# Side-chain replacements in a nanobody directed at an EthD family reductase

The site examined on the EthD family reductase from Pseudomonadota posed a problem of mixed chemistry. Leucines and prolines lay among charged side chains and exposed backbone groups, so a binder had to cover nonpolar surface while accommodating polar neighbours. All structures and changes in binding described here were computed from modelled interfaces, not measured.

Target sequence: MGKTYTKRLGILRRKDGLTHEQFVDHWMNRHAPLCMKLPGLRRYSVNLVDRGRFPHFDYDGFSELWFDSEADLTAALQSEEGRTLLADLPNFAKDVSPILSVETQMLWP

Starting nanobody (VHH) sequence: QLQLVESGGGLVQAGGSMRLSCAASRNIYSYYMGWHRQAPGKQRELVAKIYNGATNYADSVKGRFTISRDNTKNTVYLQMNSLKVEDTAVYYCAAQLDVGFPEYWGQGTQVTVSS

Predicted complex (target, then binder):
Amino acid sequence: MGKTYTKRLGILRRKDGLTHEQFVDHWMNRHAPLCMKLPGLRRYSVNLVDRGRFPHFDYDGFSELWFDSEADLTAALQSEEGRTLLADLPNFAKDVSPILSVETQMLWP
Amino acid sequence: QLQLVESGGGLVQAGGSMRLSCAASRNIYSYYMGWHRQAPGKQRELVAKIYNGATNYADSVKGRFTISRDNTKNTVYLQMNSLKVEDTAVYYCAAQLDVGFPEYWGQGTQVTVSS
Repeated sequence: MGKTYTKRLGILRRKDGLTHEQFVDHWMNRHAPLCMKLPGLRRYSVNLVDRGRFPHFDYDGFSELWFDSEADLTAALQSEEGRTLLADLPNFAKDVSPILSVETQMLWP
Repeated sequence: QLQLVESGGGLVQAGGSMRLSCAASRNIYSYYMGWHRQAPGKQRELVAKIYNGATNYADSVKGRFTISRDNTKNTVYLQMNSLKVEDTAVYYCAAQLDVGFPEYWGQGTQVTVSS
């Protein structure tokens, strides 16, 4: 079977008062660099939703963070780097839905 | 550690209004904050939650209750209007930073709605 990871999905709505461009700029150039400092982070992606094509989806994007275990994820979020990351979320997101899942890689690469 | 202290509960007539306050011991800017309640013989239930500018409400209180916060005072509020006898419960303030973090709870404040 494929490798399994603990995955944190962060599903975001843009903070009121920011343009789309400001939201993307903060996410890519301020928030994502903080995320890349997390100890134990194995993979990381940022996914911007095309709201024009998918207006029924009420969120502007989502992040995916992969860790070897839930314990590693928890330790990363509770680290200094993790606390700094979490403190930045309300600067550009008005709603964040954190979700934990176990990913089984069925076809990879 | 984050400490939460509720206040503002008491006795109120049905149809009346009451505002609950939850004072936090530190900055709550990044926290998921919420109000829960537990009526006698019932399970504790979520009433309202707030994260930054986003709010969510239980169906039973929509249109009557409003959650808000004042980050400068590290305080969360629950404005309760058009109160009903079935709103009688102990109301608890809760906070959590993210999944995997401890949940922090206040001691609760009693709200009693008389007919």

Numbering was sequential along each chain and followed no antibody scheme. Each mutant was made from, and compared with, the best design up to that point, termed the parent sequence.

(1) F101N replaced a CDR3 phenylalanine that rested against the target's helical residues L77, Q78 and L86. With F101N installed, the nanobody was predicted to be a far inferior binder. No reliable bound structure emerged, probably because a small polar amide was a poor cover for the leucines.

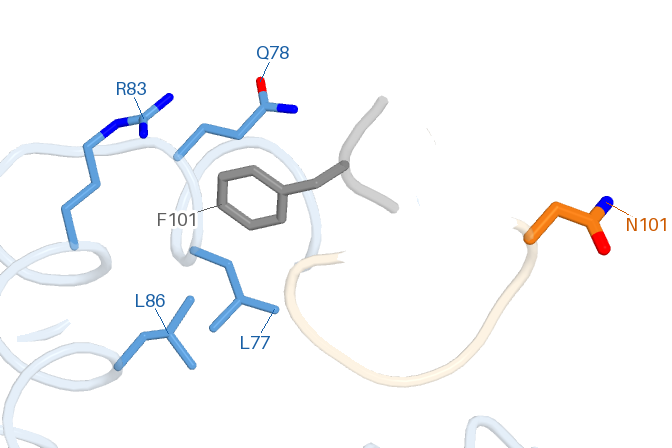
F101N is overlaid on the parent's pose near target L77, Q78 and L86, with the old side chain gray, the new one orange and target residues blue. Here and below, any dashes link polar atoms that lie close in one sampled model; the description keeps to bonds found in a majority of the models.

(2) Y29F and D98E were made together. In CDR1, Y29 lay on target P90 and hydrogen-bonded to its backbone and to N91; in CDR3, D98 formed a salt bridge with target R8 and touched L86 and P98. Relative to the parent sequence, the pair greatly weakened the predicted association, and the nanobody could not be placed with confidence. Either the missing hydroxyl or the longer acidic side chain could have been responsible.

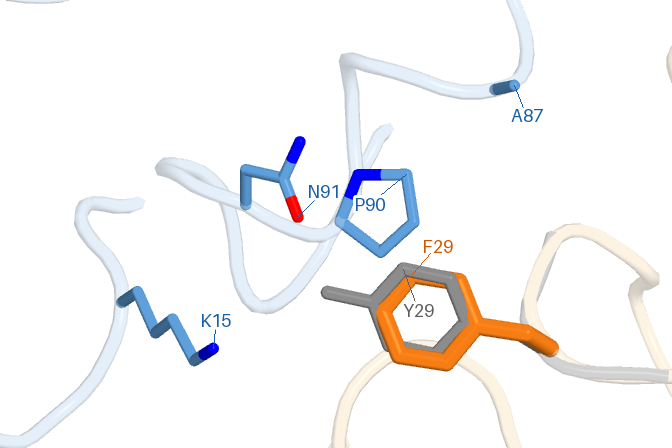
Y29F is overlaid on the parent's pose near target A87, P90 and N91.

(3) L97V shortened a CDR3 side chain that touched target L86. When it was introduced, modelled binding was much weakened. The bound geometry was uncertain, but valine may have been too short to reach the target leucine.

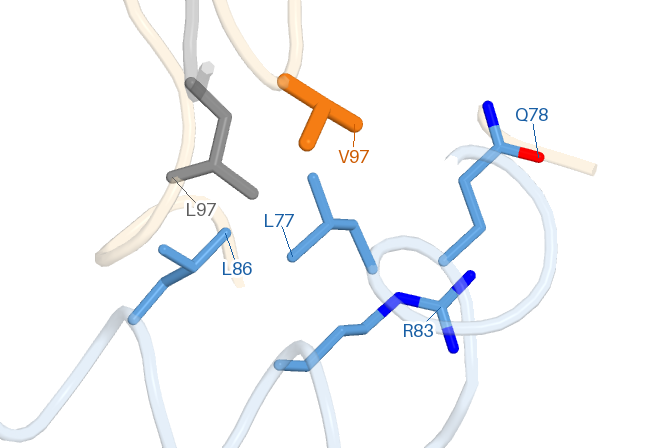
L97V is shown with target L77, Q78, R83 and L86.

(4) N52V replaced a CDR2 asparagine that sat against target P90 and hydrogen-bonded to the backbone of P90 and A93. For this mutant, binding was expected to fall sharply. No dependable complex was obtained, plausibly because valine's side chain cannot form hydrogen bonds.

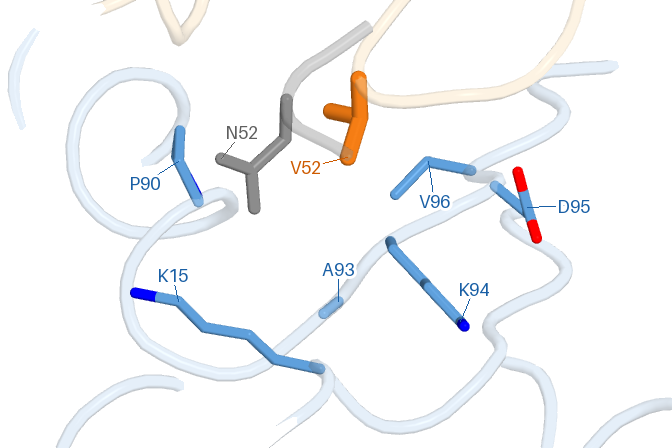
N52V is shown with target P90, A93 and K94.

(5) Y32H replaced a CDR1 tyrosine that hydrogen-bonded to the backbone of target V96 and leaned on P98. With Y32H installed, the nanobody was predicted to be a far superior binder, and this mutant became the parent sequence. H32 still touched target P98 but lacked the hydrogen bond, while binder V99 gained contact with target R8. The smaller ring may have let the loops settle better, although the contacts alone did not explain so large a gain.

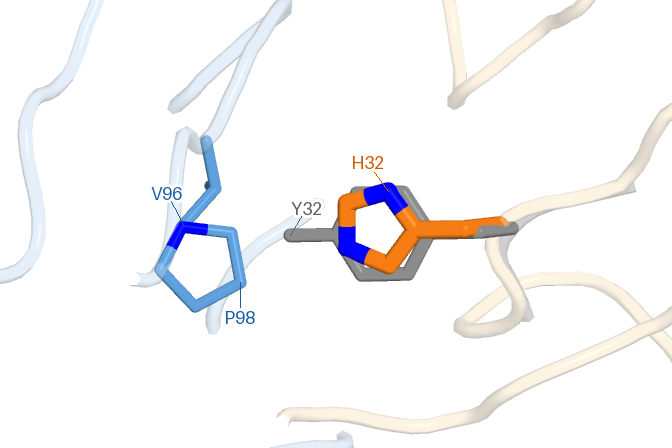
Y32H is shown with target V96 and P98.

(6) Y29T removed the binder ring that covered target P90 and hydrogen-bonded to P90 and N91. Relative to the parent sequence, it greatly weakened the computed association. T29 only grazed P90. Binder H32 gained contact with target V96, but the backbone hydrogen bond between binder G53 and target K94 disappeared. Threonine was probably too small to cover the proline.

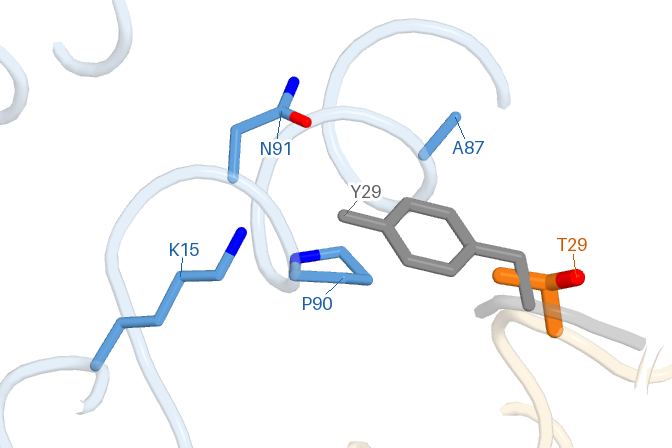
Y29T is shown with target A87, P90 and N91.

(7) S30A and N52L changed binder residues that both touched target P90; N52 also met target K94 and bonded to the backbone of P90 and A93. When both were introduced, predicted binding was severely weakened, leaving no trustworthy pose. Loss of the amide was a likely cause, as with N52V, but the effect of S30A was not separated.

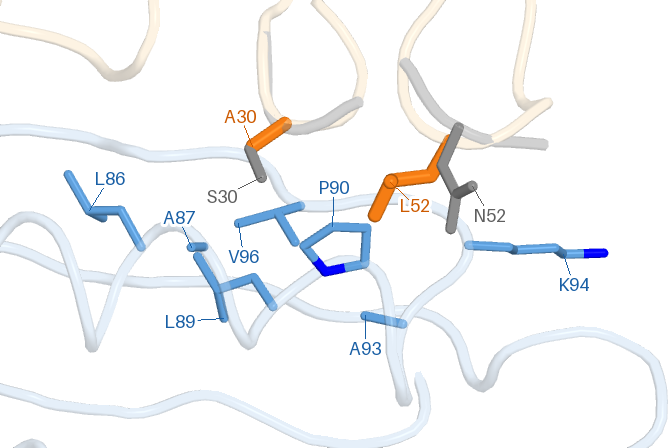
N52L and S30A are overlaid on the parent's pose near target P90, A93 and K94.

(8) Y29H exchanged the binder tyrosine at target P90 and N91 for a smaller, more polar ring. For this mutant, binding was expected to drop far below that of the parent sequence. Its placement was unresolved; histidine may have offered too little reach or nonpolar surface.

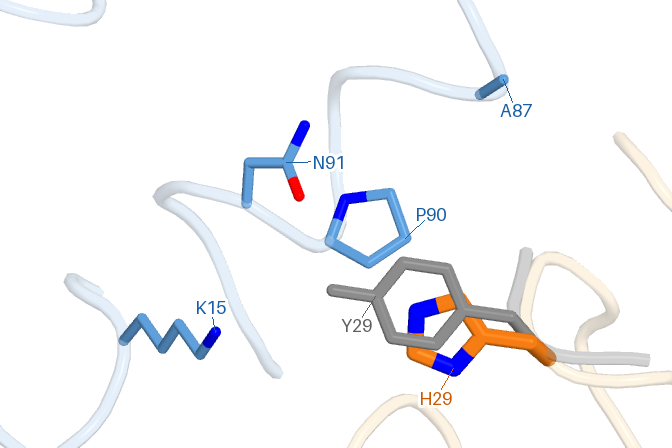
Y29H is shown with target A87, P90 and N91.

(9) V99L enlarged a CDR3 residue lying against the target's strand residues R8, P98 and L100. With V99L installed, the nanobody was predicted to be an inferior binder. L99 kept the same partners, but binder G53 lost its backbone bond to target K94, suggesting that the extra bulk shifted the nanobody.

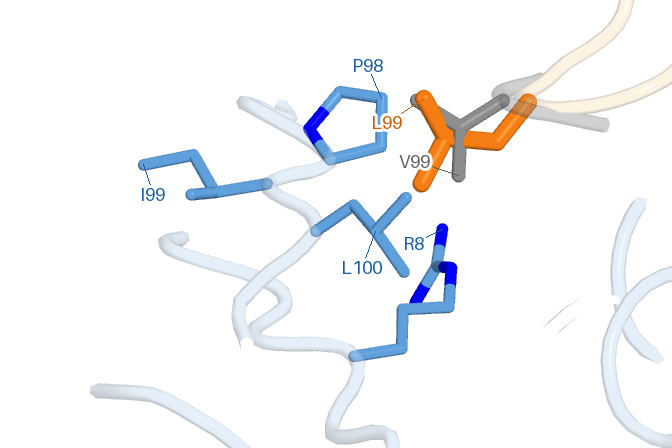
V99L is shown with target R8, P98, I99 and L100.

(10) S30N and A54S altered small residues of CDR1 and CDR2 that touched target P90 and D95, respectively. Relative to the parent sequence, they greatly weakened the modelled association. No convincing complex remained to show whether bulk at the former position or polarity at the latter mattered more.

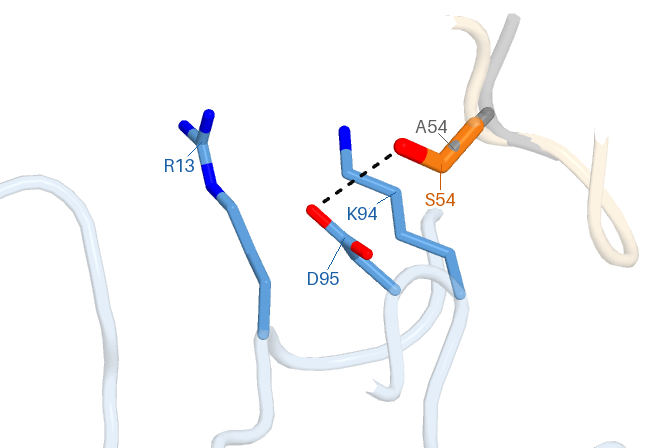
A54S is shown with target R13, K94 and D95.

(11) N52W put an indole in place of the binder amide that bonded to the backbone of target P90 and A93. When it was introduced, predicted binding was much weakened, with no well-defined pose. Like valine and leucine, tryptophan presumably could not reproduce the compact hydrogen bonding of asparagine.

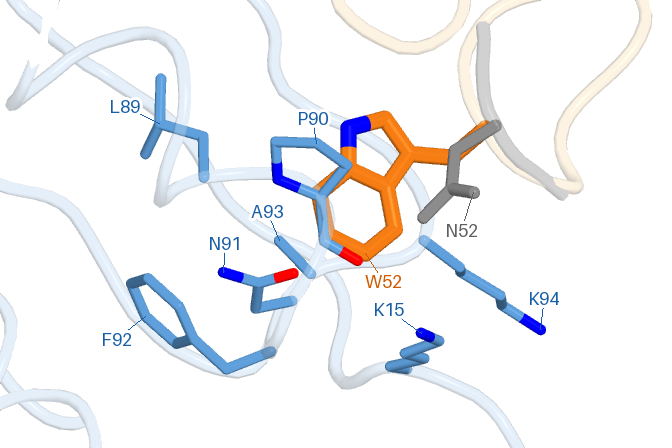
N52W is overlaid on the parent's pose near target P90, A93 and K94.

(12) H32W and D98E enlarged the binder histidine on target P98 and the binder aspartate paired with target R8. For this mutant, binding was expected to decrease steeply, and no arrangement was modelled reliably. Crowding by tryptophan or a displaced salt bridge was plausible, but neither replacement was tested alone.

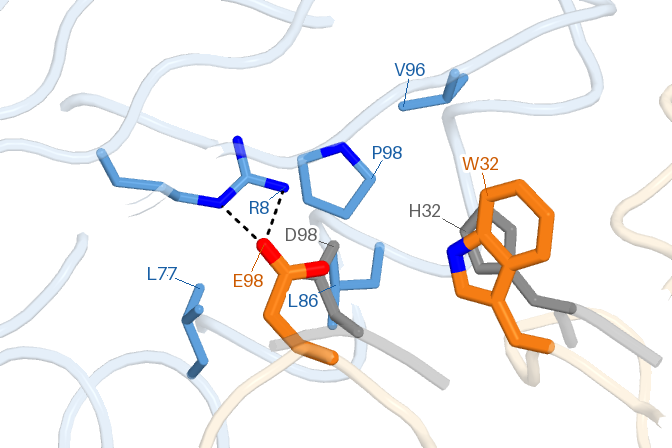
D98E and H32W are shown with target R8, L86, V96 and P98.

(13) A54W replaced the CDR2 methyl group that rested on target D95. With A54W installed, the nanobody was predicted to be a much poorer binder. It found no credible position, probably because the indole did not fit beside the target strand.

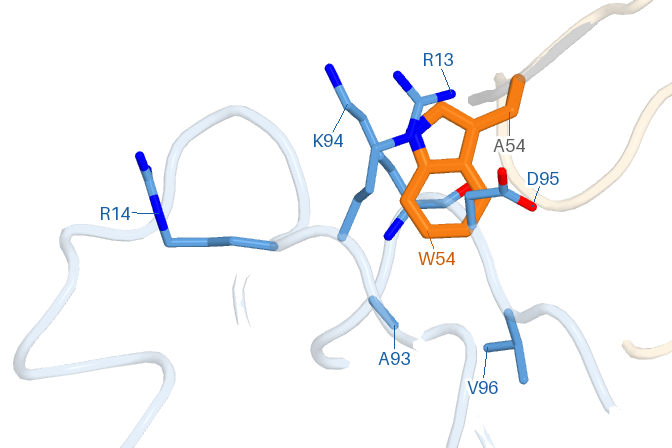
A54W is overlaid on the parent's pose near target R13, K94 and D95.

(14) Y51W enlarged the CDR2 ring lying on target D95 and V96. Relative to the parent sequence, it greatly weakened the predicted association. W51 kept those partners and also reached target L89, P90 and K94. However, binder Y29 lost its hydrogen bonds to target P90 and N91, and binder G53 lost its bond to target K94. The larger ring apparently gained contact by pushing its neighbours out of position.

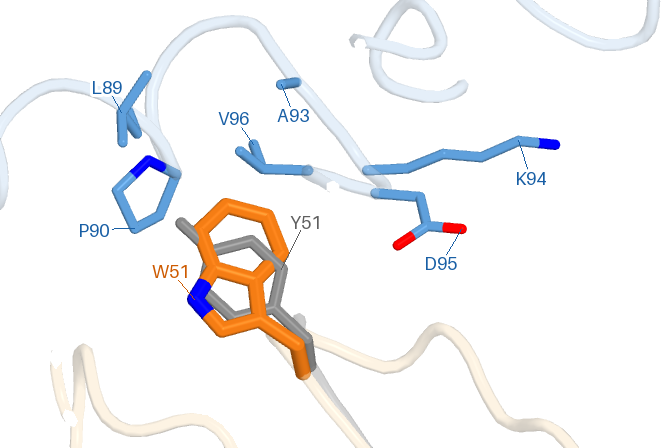
Y51W is shown with target L89, P90, K94, D95 and V96.

(15) G53E added a side chain to the CDR2 glycine whose backbone bonded to that of target K94. When it was introduced, predicted binding was improved, and the mutant became the parent sequence. E53 kept that bond, lay against target K15, D16 and K94, and hydrogen-bonded to the D16 backbone, while binder N52 lost contact with K94. The added contacts, near positively charged lysines, probably outweighed repulsion from the nearby D16 carboxylate.

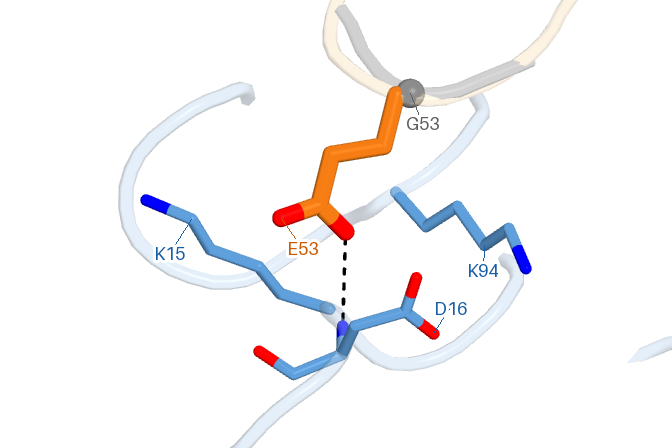
G53E is shown with target K15, D16 and K94.

(16) E53S and A54V shortened the binder glutamate spanning target K15, D16 and K94 and enlarged the alanine beside target K94 and D95. For this mutant, binding was expected to fall far below that of the parent sequence. The complex was too uncertain to interpret; lost loop contacts, crowding by valine or both may have contributed.

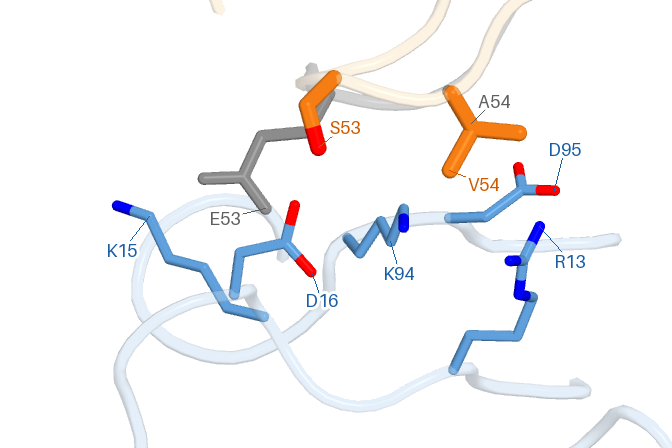
E53S and A54V are overlaid on the parent's pose near target K15, D16, K94 and D95.

(17) Y29W and F101L replaced the binder tyrosine at target P90 and N91 and the phenylalanine on target L77, Q78 and L86. With both installed, the nanobody was predicted to be a superior binder, and both were retained. W29 covered target A87 and P90 and hydrogen-bonded to the A87 backbone in place of the tyrosine's bonds. L101 kept target L77 and Q78 but not L86. Binder D98 gained contact with target L77, and the backbone hydrogen bond of binder G100 moved from target Q78 to T74. A broader ring and a resettled CDR3 may each have helped, but neither replacement could be credited alone.

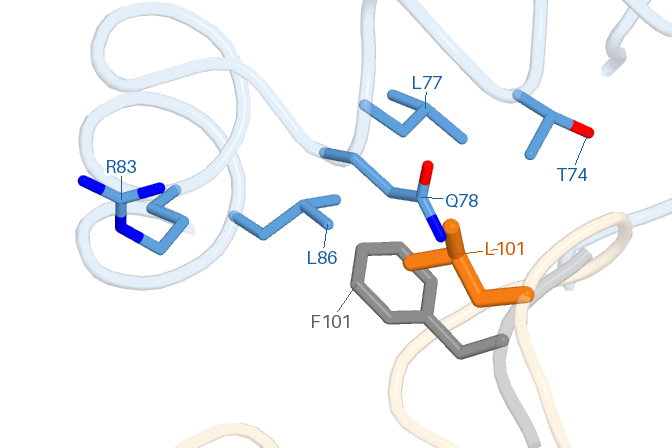
F101L is shown with target T74, L77, Q78 and L86.

The best design overall carried Y29W, Y32H, G53E and F101L. Its interface was modelled with confidence, and it was predicted to bind far better than the starting nanobody.

Best sequence: QLQLVESGGGLVQAGGSMRLSCAASRNIWSYHMGWHRQAPGKQRELVAKIYNEATNYADSVKGRFTISRDNTKNTVYLQMNSLKVEDTAVYYCAAQLDVGLPEYWGQGTQVTVSS

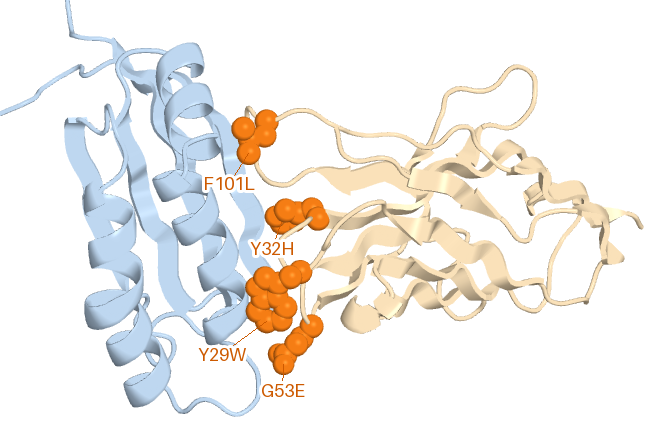
The whole final complex is shown with the target pale blue, the binder pale orange and the side chains that differ from the start as orange spheres.

In CDR1, the predictions favored a large aromatic residue at position 29 over target P90, rather than threonine or histidine, and favored histidine over tyrosine at position 32 beside target P98. In CDR2, they favored tyrosine at 51 on the target strand, asparagine at 52 for hydrogen bonding to the target backbone, glutamate at 53 reaching target K15, D16 and K94, and a small alanine at 54. In CDR3, they favored leucine at 97 on target L86, valine at 99 on target P98 and L100, and a nonpolar residue at 101 on target L77. Aspartate at 98 supplied the salt bridge to target R8, although its replacement was examined only in pairs. The predictions disfavored removing the amide at binder position 52, shortening 97, placing a small polar residue at 101, and adding bulk at 51, 54 or 99, even where the larger residue touched more of the target.